Biochemist: The target is a bacterial DUF488 domain-containing protein, possibly just one domain of it: MRIYTIGFSKKSAEQFFGLLQNNNVTKLIDVRLNTQSQLSGFAKGRDLAYFLKKICNIEYKHFPELAPSKELLNDYRKKFITWEEYVIIYNSLISKRNKLQSFQVEHFVNACLLCSEATPEQCHRRLAAEFLAEFDSRLEIIHL

The starting binder is a nanobody: EVQLVESGGGLVQAGGSLRLSCVASGILFSTGANAWYRQPPGNERDWVATIYRGILLYADSVKGRFTVSRDNAKNTLYLQMNSLEPEDTATYYCWDSGRRIWGQGTLVTVSS

A model of the two together, with the target as the first chain:
Amino acid sequence: MRIYTIGFSKKSAEQFFGLLQNNNVTKLIDVRLNTQSQLSGFAKGRDLAYFLKKICNIEYKHFPELAPSKELLNDYRKKFITWEEYVIIYNSLISKRNKLQSFQVEHFVNACLLCSEATPEQCHRRLAAEFLAEFDSRLEIIHL
Amino acid sequence: EVQLVESGGGLVQAGGSLRLSCVASGILFSTGANAWYRQPPGNERDWVATIYRGILLYADSVKGRFTVSRDNAKNTLYLQMNSLEPEDTATYYCWDSGRRIWGQGTLVTVSS
């Protein structure tokens, strides 16, 4: 069983959608706090859902329950906290969210978590995938 | 000049208590995070506790025994350490993430 992650920064549309197709991803789960940024290009929420359906026949879902809080995201971008502090705080936040108390991990099998960063090293999409994998040790995390 | 100065370390018997203080000068403890770390003799620096926007976070090894707090009027970060064990022996460091600075450390020795 696999769960994927992907970021759109520094990828062309061809590279981005090709990675999803080549790995037989069935669903893209957007874990961004803001999906409508003008800077996103093809990754702007409504447009992304359309492209996923037309190019890849992939379902799109926005799942903000795995997004950071606005304060955490802003403080990290402003360098007020380190990545190591972000990890500790983010993990505490998502462990306490009520909506994550009733989710079914099966909904994330063969799904791909979306965030903006080019690499997973300093992106909450990696932390979200690791959180979900705690619920089923058979889940293998693949960063695209 | 920006400085963090820890105090309150010393020798204490196992089961005892100490309160560490970290006074900031040249900055205000404000937004961002403040934290305590410790470096046991011959080991790497380990995270102990963080205060961030009213959220208090602790390493598993200290939960229930240590309490972090911040007094903004005194510009001071505190670590209350109770039920001390010999494994708590370390140099304790104050950290301010907004300025990315460390204090000089205060030594805590817990004897059996």
């Amino acid at each position: 069983m696999r769960i994927y992650t992907i970021g759109f920064s520094k990828k062309s549309a061809e590279q981005f959608f090709g990675l999803l197709q080549n790995n037989n991803v069935t669903k893209l789960i957007d874990v961004r706090l803001n999906t409508q940024s003008q800077l996103s290009g093809f990754a702007k929420g409504r447009d992304l859902a359309y492209f996923l359906k037309k190019i890849c026949n992939i379902e799109y879902k926005h799942f903000p329950e795995l997004a950071p809080s606005k304060e955490l995201l802003n403080d990290y971008r402003k360098k007020f906290i380190t990545w190591e502090e972000y990890v500790i705080i983010y993990n505490s936040l998502i462990s306490k969210r009520n909506k994550l108390q009733s989710f079914q991990v099966e909904h994330f099998v063969n799904a791909c978590l979306l965030c903006s960063e080019a690499t997973p090293e300093q992106c909450h999409r990696r932390l979200a995938a690791e959180f979900l994998a705690e619920f089923d040790s058979r889940l293998e995390i693949i960063h695209l | 000049e920006v400085q963090l100065v820890e105090s309150g370390g010393g020798l204490v018997q196992a089961g005892g208590s100490l309160r560490l203080s970290c006074v900031a000068s040249g900055i205000l403890f404000s937004t961002g995070a403040n934290a305590w770390y410790r470096q046991p003799p011959g080991n790497e620096r380990d995270w102990v506790a963080t205060i961030y926007r009213g959220i208090l976070l602790y390493a598993d090894s200290v939960k229930g025994r240590f309490t972090v707090s911040r007094d903004n009027a005194k510009n001071t970060l505190y670590l209350q350490m109770n039920s001390l064990e010999p494994e708590d022996t370390a140099t304790y460091y104050c950290w301010d993430s907004g300025r990315r600075i460390w204090g000089q450390g205060t030594l805590v020795t817990v004897s059996s």

With each chain numbered sequentially, how does it sit?

Structural biologist: It covers a helical patch and the target's loop from Lys79 to Thr82. In CDR2, Tyr52 nestles among the target's Leu72, Asp75, Ile81 and Ile89, Arg53 forms a salt bridge with Asp75, and Leu57 rests on Ile88 and Ile89. Framework Trp47 also meets Ile88. In CDR3, Trp95 and Ser97 hydrogen-bond to the target's Glu85, while Ser97 and Arg100 bond to the loop's backbone. All structures and binding effects here are predictions, not laboratory measurements.

Biochemist: What does Tyr52Asp do to the nanobody?

Structural biologist: Predicted binding is far weaker, with no reliable placement on the target. Besides packing, the tyrosine hydrogen-bonds to the target's Asp75 and Glu71 backbone. Aspartate probably leaves a hydrophobic gap and brings negative charge near acidic residues. The start remains the working design.

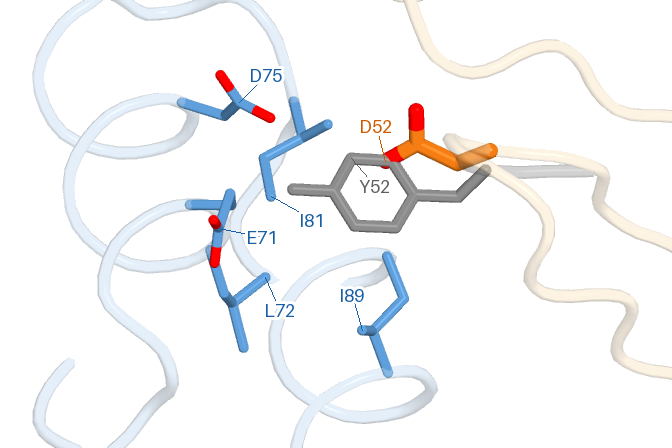
Tyr52Asp overlaid on the earlier pose near the target's Glu71, Leu72, Asp75, Ile81 and Ile89, with the old side chain gray, the new one orange and target residues blue. These views use one predicted model apiece and draw its polar contacts as dashes; the description keeps to bonds found in a majority of the models.

Biochemist: And Tyr52Asn with Thr31Asp?

Structural biologist: The modelled interface deteriorates severely, leaving the pose uncertain. Thr31, in CDR1, only grazes the target's Phe80. The edits are not separated, but asparagine is neutral, so losing the ring's bulk and reach could explain both results at position 52.

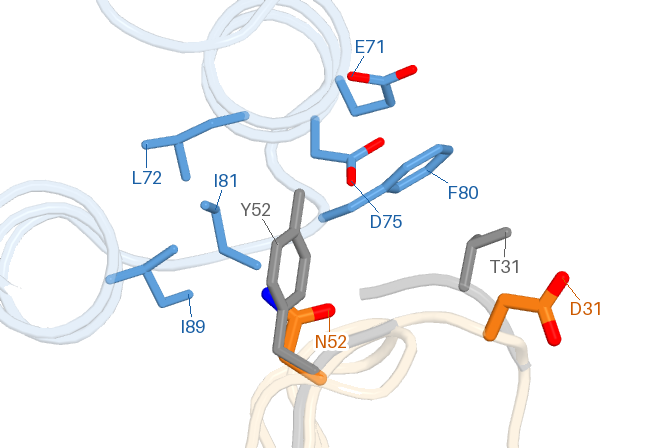
Tyr52Asn and Thr31Asp overlaid on the earlier pose near the target's Asp75, Phe80, Ile81 and Ile89.

Biochemist: What about Ala33Ser in CDR1?

Structural biologist: Predicted binding is essentially unchanged. Alanine brushes the target's Phe80, Ile81 and Glu85, while serine hydrogen-bonds to Glu85. The binder's Leu57 also gains packing against Ser92, and Trp95 against Glu85. The new bond may merely repay the cost of shedding water. Alanine stays.

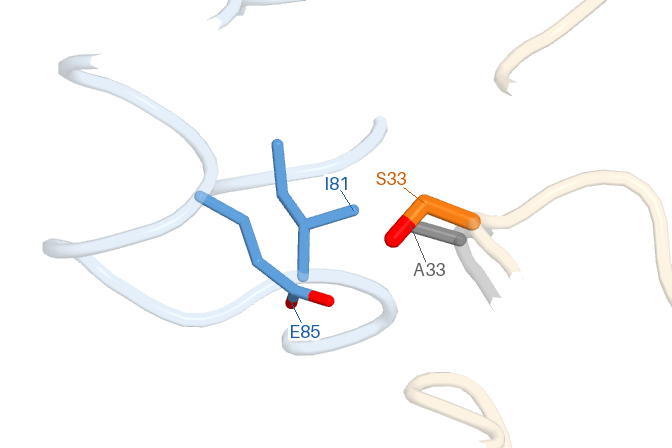
Ala33Ser beside the target's Ile81 and Glu85.

Biochemist: How does a candidate with Gly32Tyr and Ser97Tyr fare?

Structural biologist: It is expected to reduce affinity sharply, and has no dependable pose. The binder's Gly32 skims the target's Phe80 and Ile81, while Ser97 links the Phe80 backbone to Glu85. Either new ring might crowd that space.

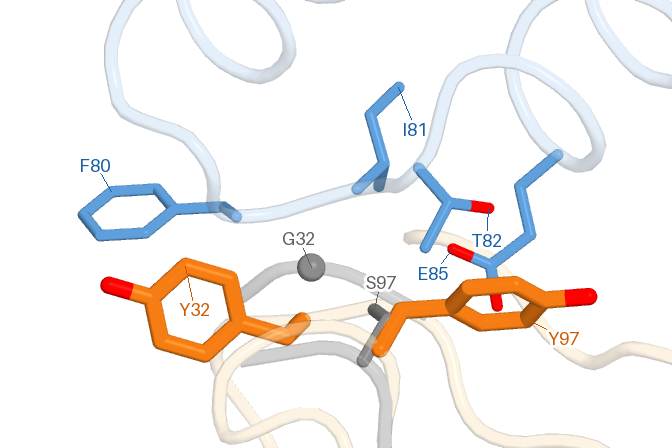
Gly32Tyr and Ser97Tyr overlaid on the earlier pose near the target's Phe80, Ile81, Thr82 and Glu85.

Biochemist: Suppose we combine Leu57Met and Arg100Tyr?

Structural biologist: Predicted binding is much weaker, and the placement becomes unreliable. Flexible methionine may fit the target's Ile88 and Ile89 less snugly than leucine. Tyrosine probably cannot reproduce arginine's bonds to the Lys79 and Ile81 backbone. Either edit could be responsible.

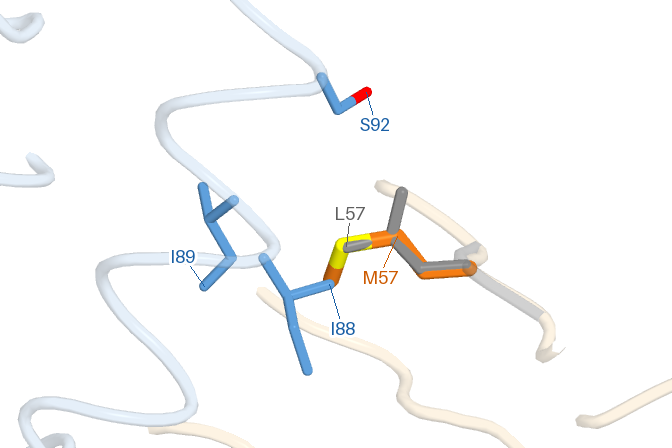
Leu57Met overlaid on the earlier pose near the target's Ile88, Ile89 and Ser92.

Biochemist: What happens with Gly98Ala in CDR3?

Structural biologist: The modelled interface improves. Glycine has only glancing contact with the target's Lys79 and Phe80, whereas alanine packs against Phe80 and makes a backbone-to-backbone hydrogen bond with it. The methyl group plausibly adds hydrophobic contact while steadying CDR3. This becomes the working design.

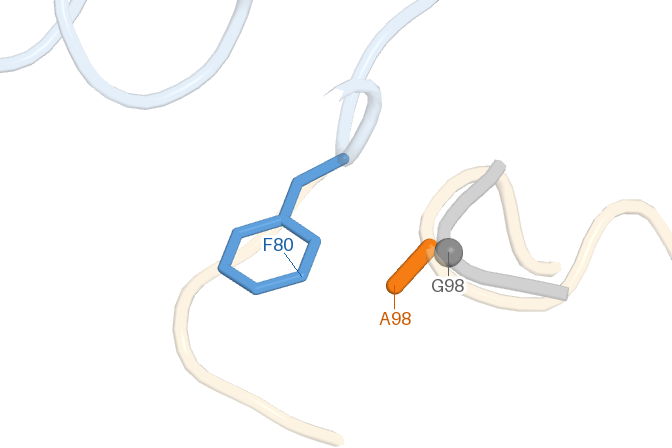
Gly98Ala beside the target's Phe80.

Biochemist: On that background, what about Leu57Ile with Ser97Asn?

Structural biologist: The pair is expected to reduce affinity greatly, and no trustworthy pose emerges. Isoleucine preserves the hydrophobic character facing the target's Ile88 and Ile89. Asparagine may be too long to reproduce serine's bonds to Phe80 and Glu85, though this candidate cannot assign blame. Neither edit is kept.

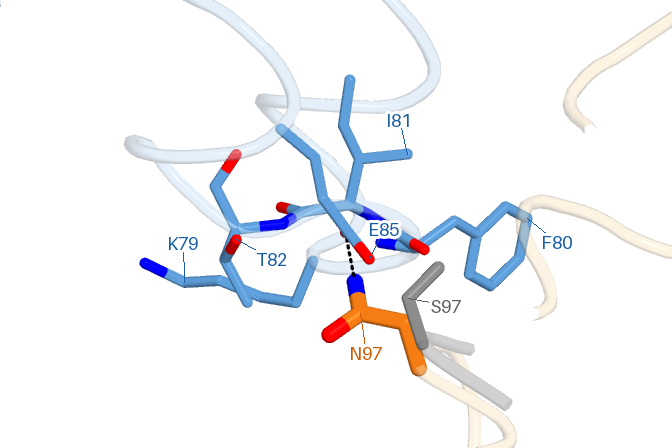
Ser97Asn beside the target's Lys79, Phe80, Ile81, Thr82 and Glu85.

Biochemist: And Ala33Pro with Ser97Asp?

Structural biologist: The modelled interface deteriorates badly, without a convincing pose. Aspartate would put negative charge where serine bonds to the target's Glu85. Proline, replacing an alanine that lightly meets Ile81 and Glu85, could also distort the binder's backbone.

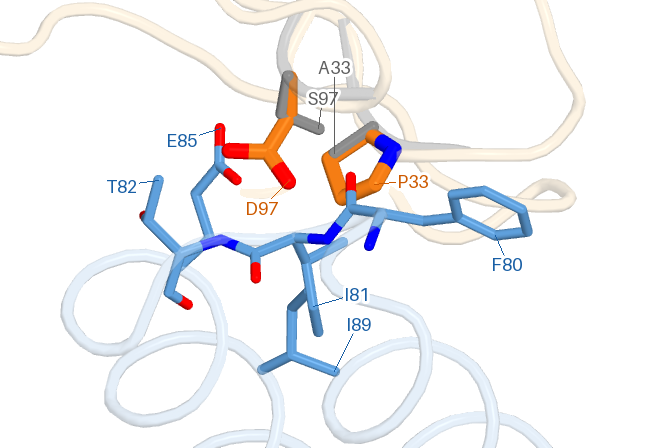
Ala33Pro and Ser97Asp overlaid on the earlier pose near the target's Phe80, Ile81, Glu85 and Ile89.

Biochemist: What do Ile55Glu and Leu57Ile do together in CDR2?

Structural biologist: They are expected to enhance affinity. Ile55 scarcely reaches the target's Leu93, but glutamate forms a salt bridge with Lys96. Ile57 keeps the packing against Ile88 and Ile89 and adds Ser92, although the binder's Ser97 loses its bond to Glu85. Neither edit can take sole credit, and both enter the working design. Since Ile57 is tolerated here, Ser97Asn looks the likelier cause of the earlier loss.

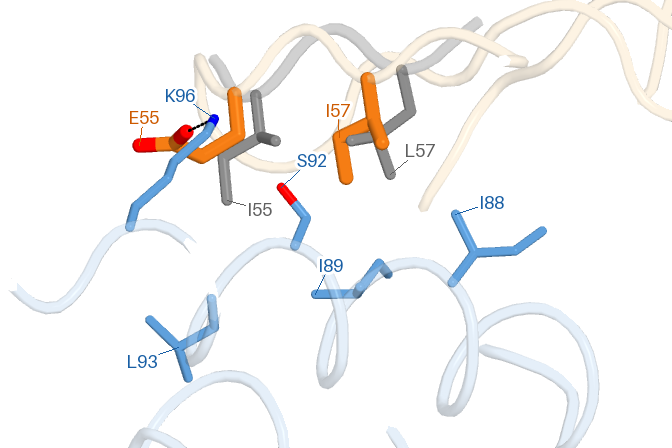
Ile55Glu and Leu57Ile beside the target's Ile88, Ile89, Ser92, Leu93 and Lys96.

Biochemist: How about Thr31Ile?

Structural biologist: Predicted binding stays about the same. In the working design, threonine just brushes the target's Asp75, while isoleucine lies against Phe80. That hydrophobic contact may be too peripheral to matter, and threonine is retained.

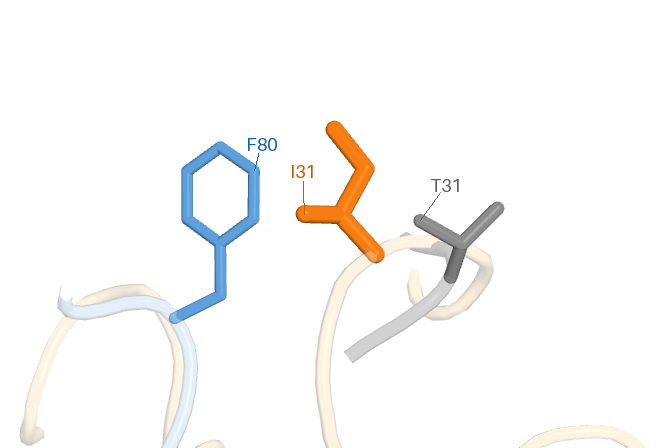
Thr31Ile beside the target's Phe80.

Biochemist: What comes of Leu56Ala with Ser97Asn?

Structural biologist: Predicted binding is far weaker, with the pose again in doubt. Leu56 in CDR2 hardly contacts the target's Lys96, though it may support its own loop. Ser97 still bonds to the Phe80 backbone in the working design. Asparagine there has now accompanied large losses with different partners, suggesting a poor fit without proving it.

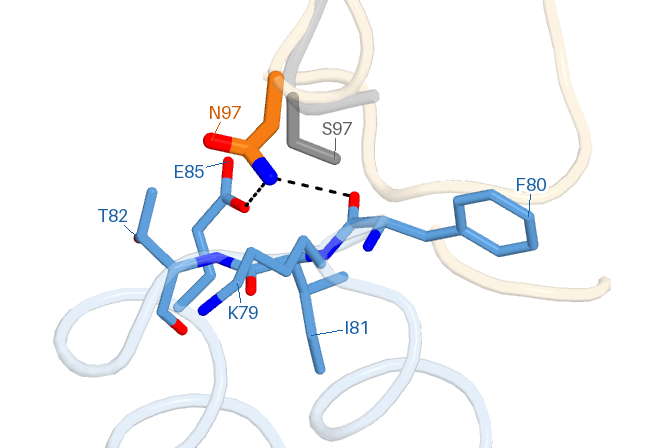
Ser97Asn with the target's Lys79, Phe80, Ile81, Thr82 and Glu85.

Biochemist: And Phe29Leu in CDR1?

Structural biologist: The modelled interface is effectively unchanged. Neither side chain makes lasting contact with the target, which probably explains the indifference. Phenylalanine remains.

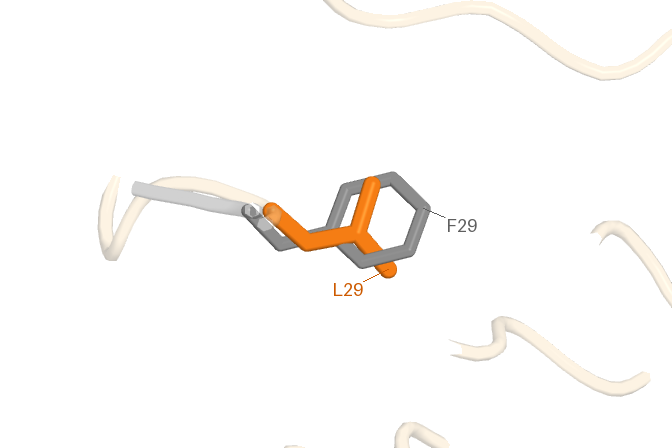
Phe29Leu, with no target residue close enough to draw.

Biochemist: What if Thr31Ile comes with Glu55Leu?

Structural biologist: Expected affinity holds roughly steady, so the working design stands. Ile31 again meets the target's Phe80, and Leu55 trades the Lys96 salt bridge for packing against Leu93. Since Thr31Ile alone makes little difference, position 55 seems to accept either kind of contact.

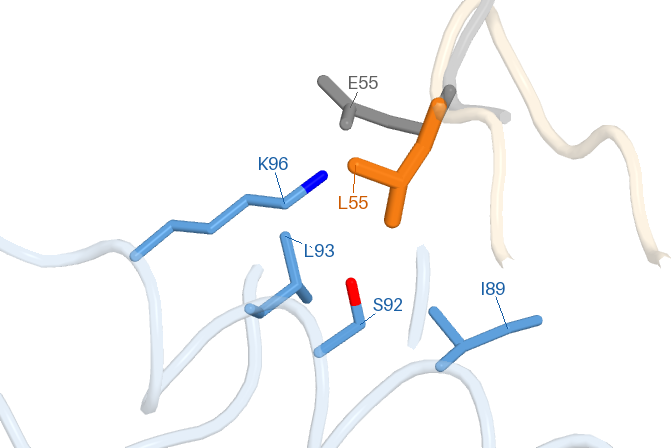
Glu55Leu beside the target's Ile89, Ser92, Leu93 and Lys96.

Biochemist: What does Arg99His do in CDR3?

Structural biologist: It leaves predicted binding much as it is. Neither residue engages the target consistently, so the positive charge here appears dispensable. The edit is not carried forward.

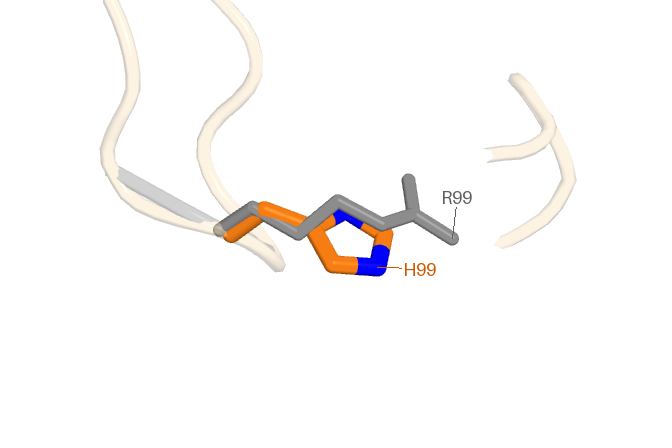
Arg99His, with no target residue near enough to show.

Biochemist: And Arg53Tyr in CDR2?

Structural biologist: The modelled interface neither improves nor deteriorates appreciably. Tyrosine keeps arginine's packing against the target's Glu71 and replaces the Asp75 salt bridge with a hydrogen bond. Meanwhile, the binder's Ser97 regains Glu85 but releases the Phe80 backbone. A long hydrogen-bond donor seems sufficient at 53, and arginine stays.

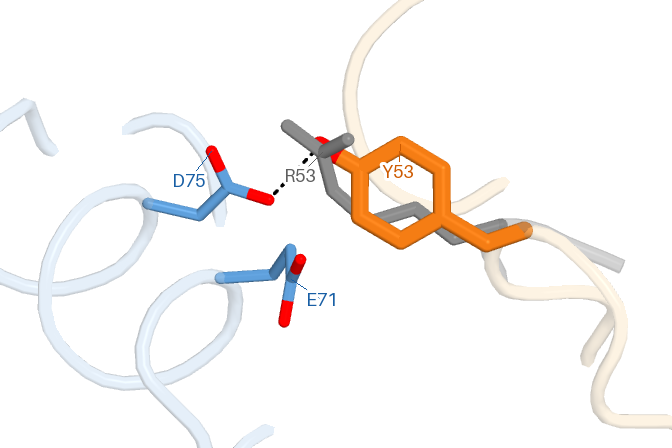
Arg53Tyr beside the target's Glu71 and Asp75.

Biochemist: Which design comes out best overall?

Structural biologist: The one carrying Ile55Glu, Leu57Ile and Gly98Ala. Its predicted binding is far stronger than the start's, and its interface is modelled with confidence. Its sequence is: EVQLVESGGGLVQAGGSLRLSCVASGILFSTGANAWYRQPPGNERDWVATIYRGELIYADSVKGRFTVSRDNAKNTLYLQMNSLEPEDTATYYCWDSARRIWGQGTLVTVSS

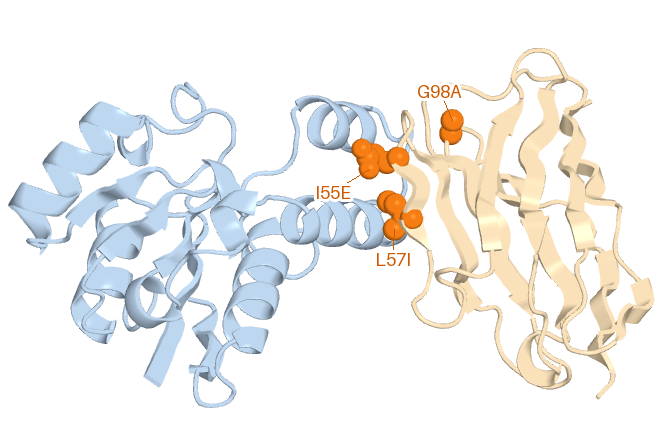
The whole final complex, with the target pale blue, the binder pale orange and the side chains that differ from the start as orange spheres.

Biochemist: So what does this target want from a binder?

Structural biologist: On the helices, the predictions favor tyrosine at binder position 52, packing among the target's Leu72, Ile81 and Ile89 while bonding to Asp75. Position 53 suits arginine or tyrosine facing Asp75. A branched hydrophobic residue at 57 covers Ile88 and Ile89, beside Trp47. Position 55 accepts glutamate for the target's Lys96 or leucine for Leu93.

Along the target's loop, they favor small side chains and backbone hydrogen bonds, with the binder's Ser97 and Ala98 against Phe80. The binder's Arg100 holds the Lys79 backbone and Trp95 bonds to Glu85, though neither is varied alone.

They argue against short polar replacements for Tyr52 and against larger or acidic residues at 97, with the caution that every edit at 97 comes with another. The edits at binder positions 29 and 99, and extra contacts from Ile31 or Ser33, bring no clear predicted gain.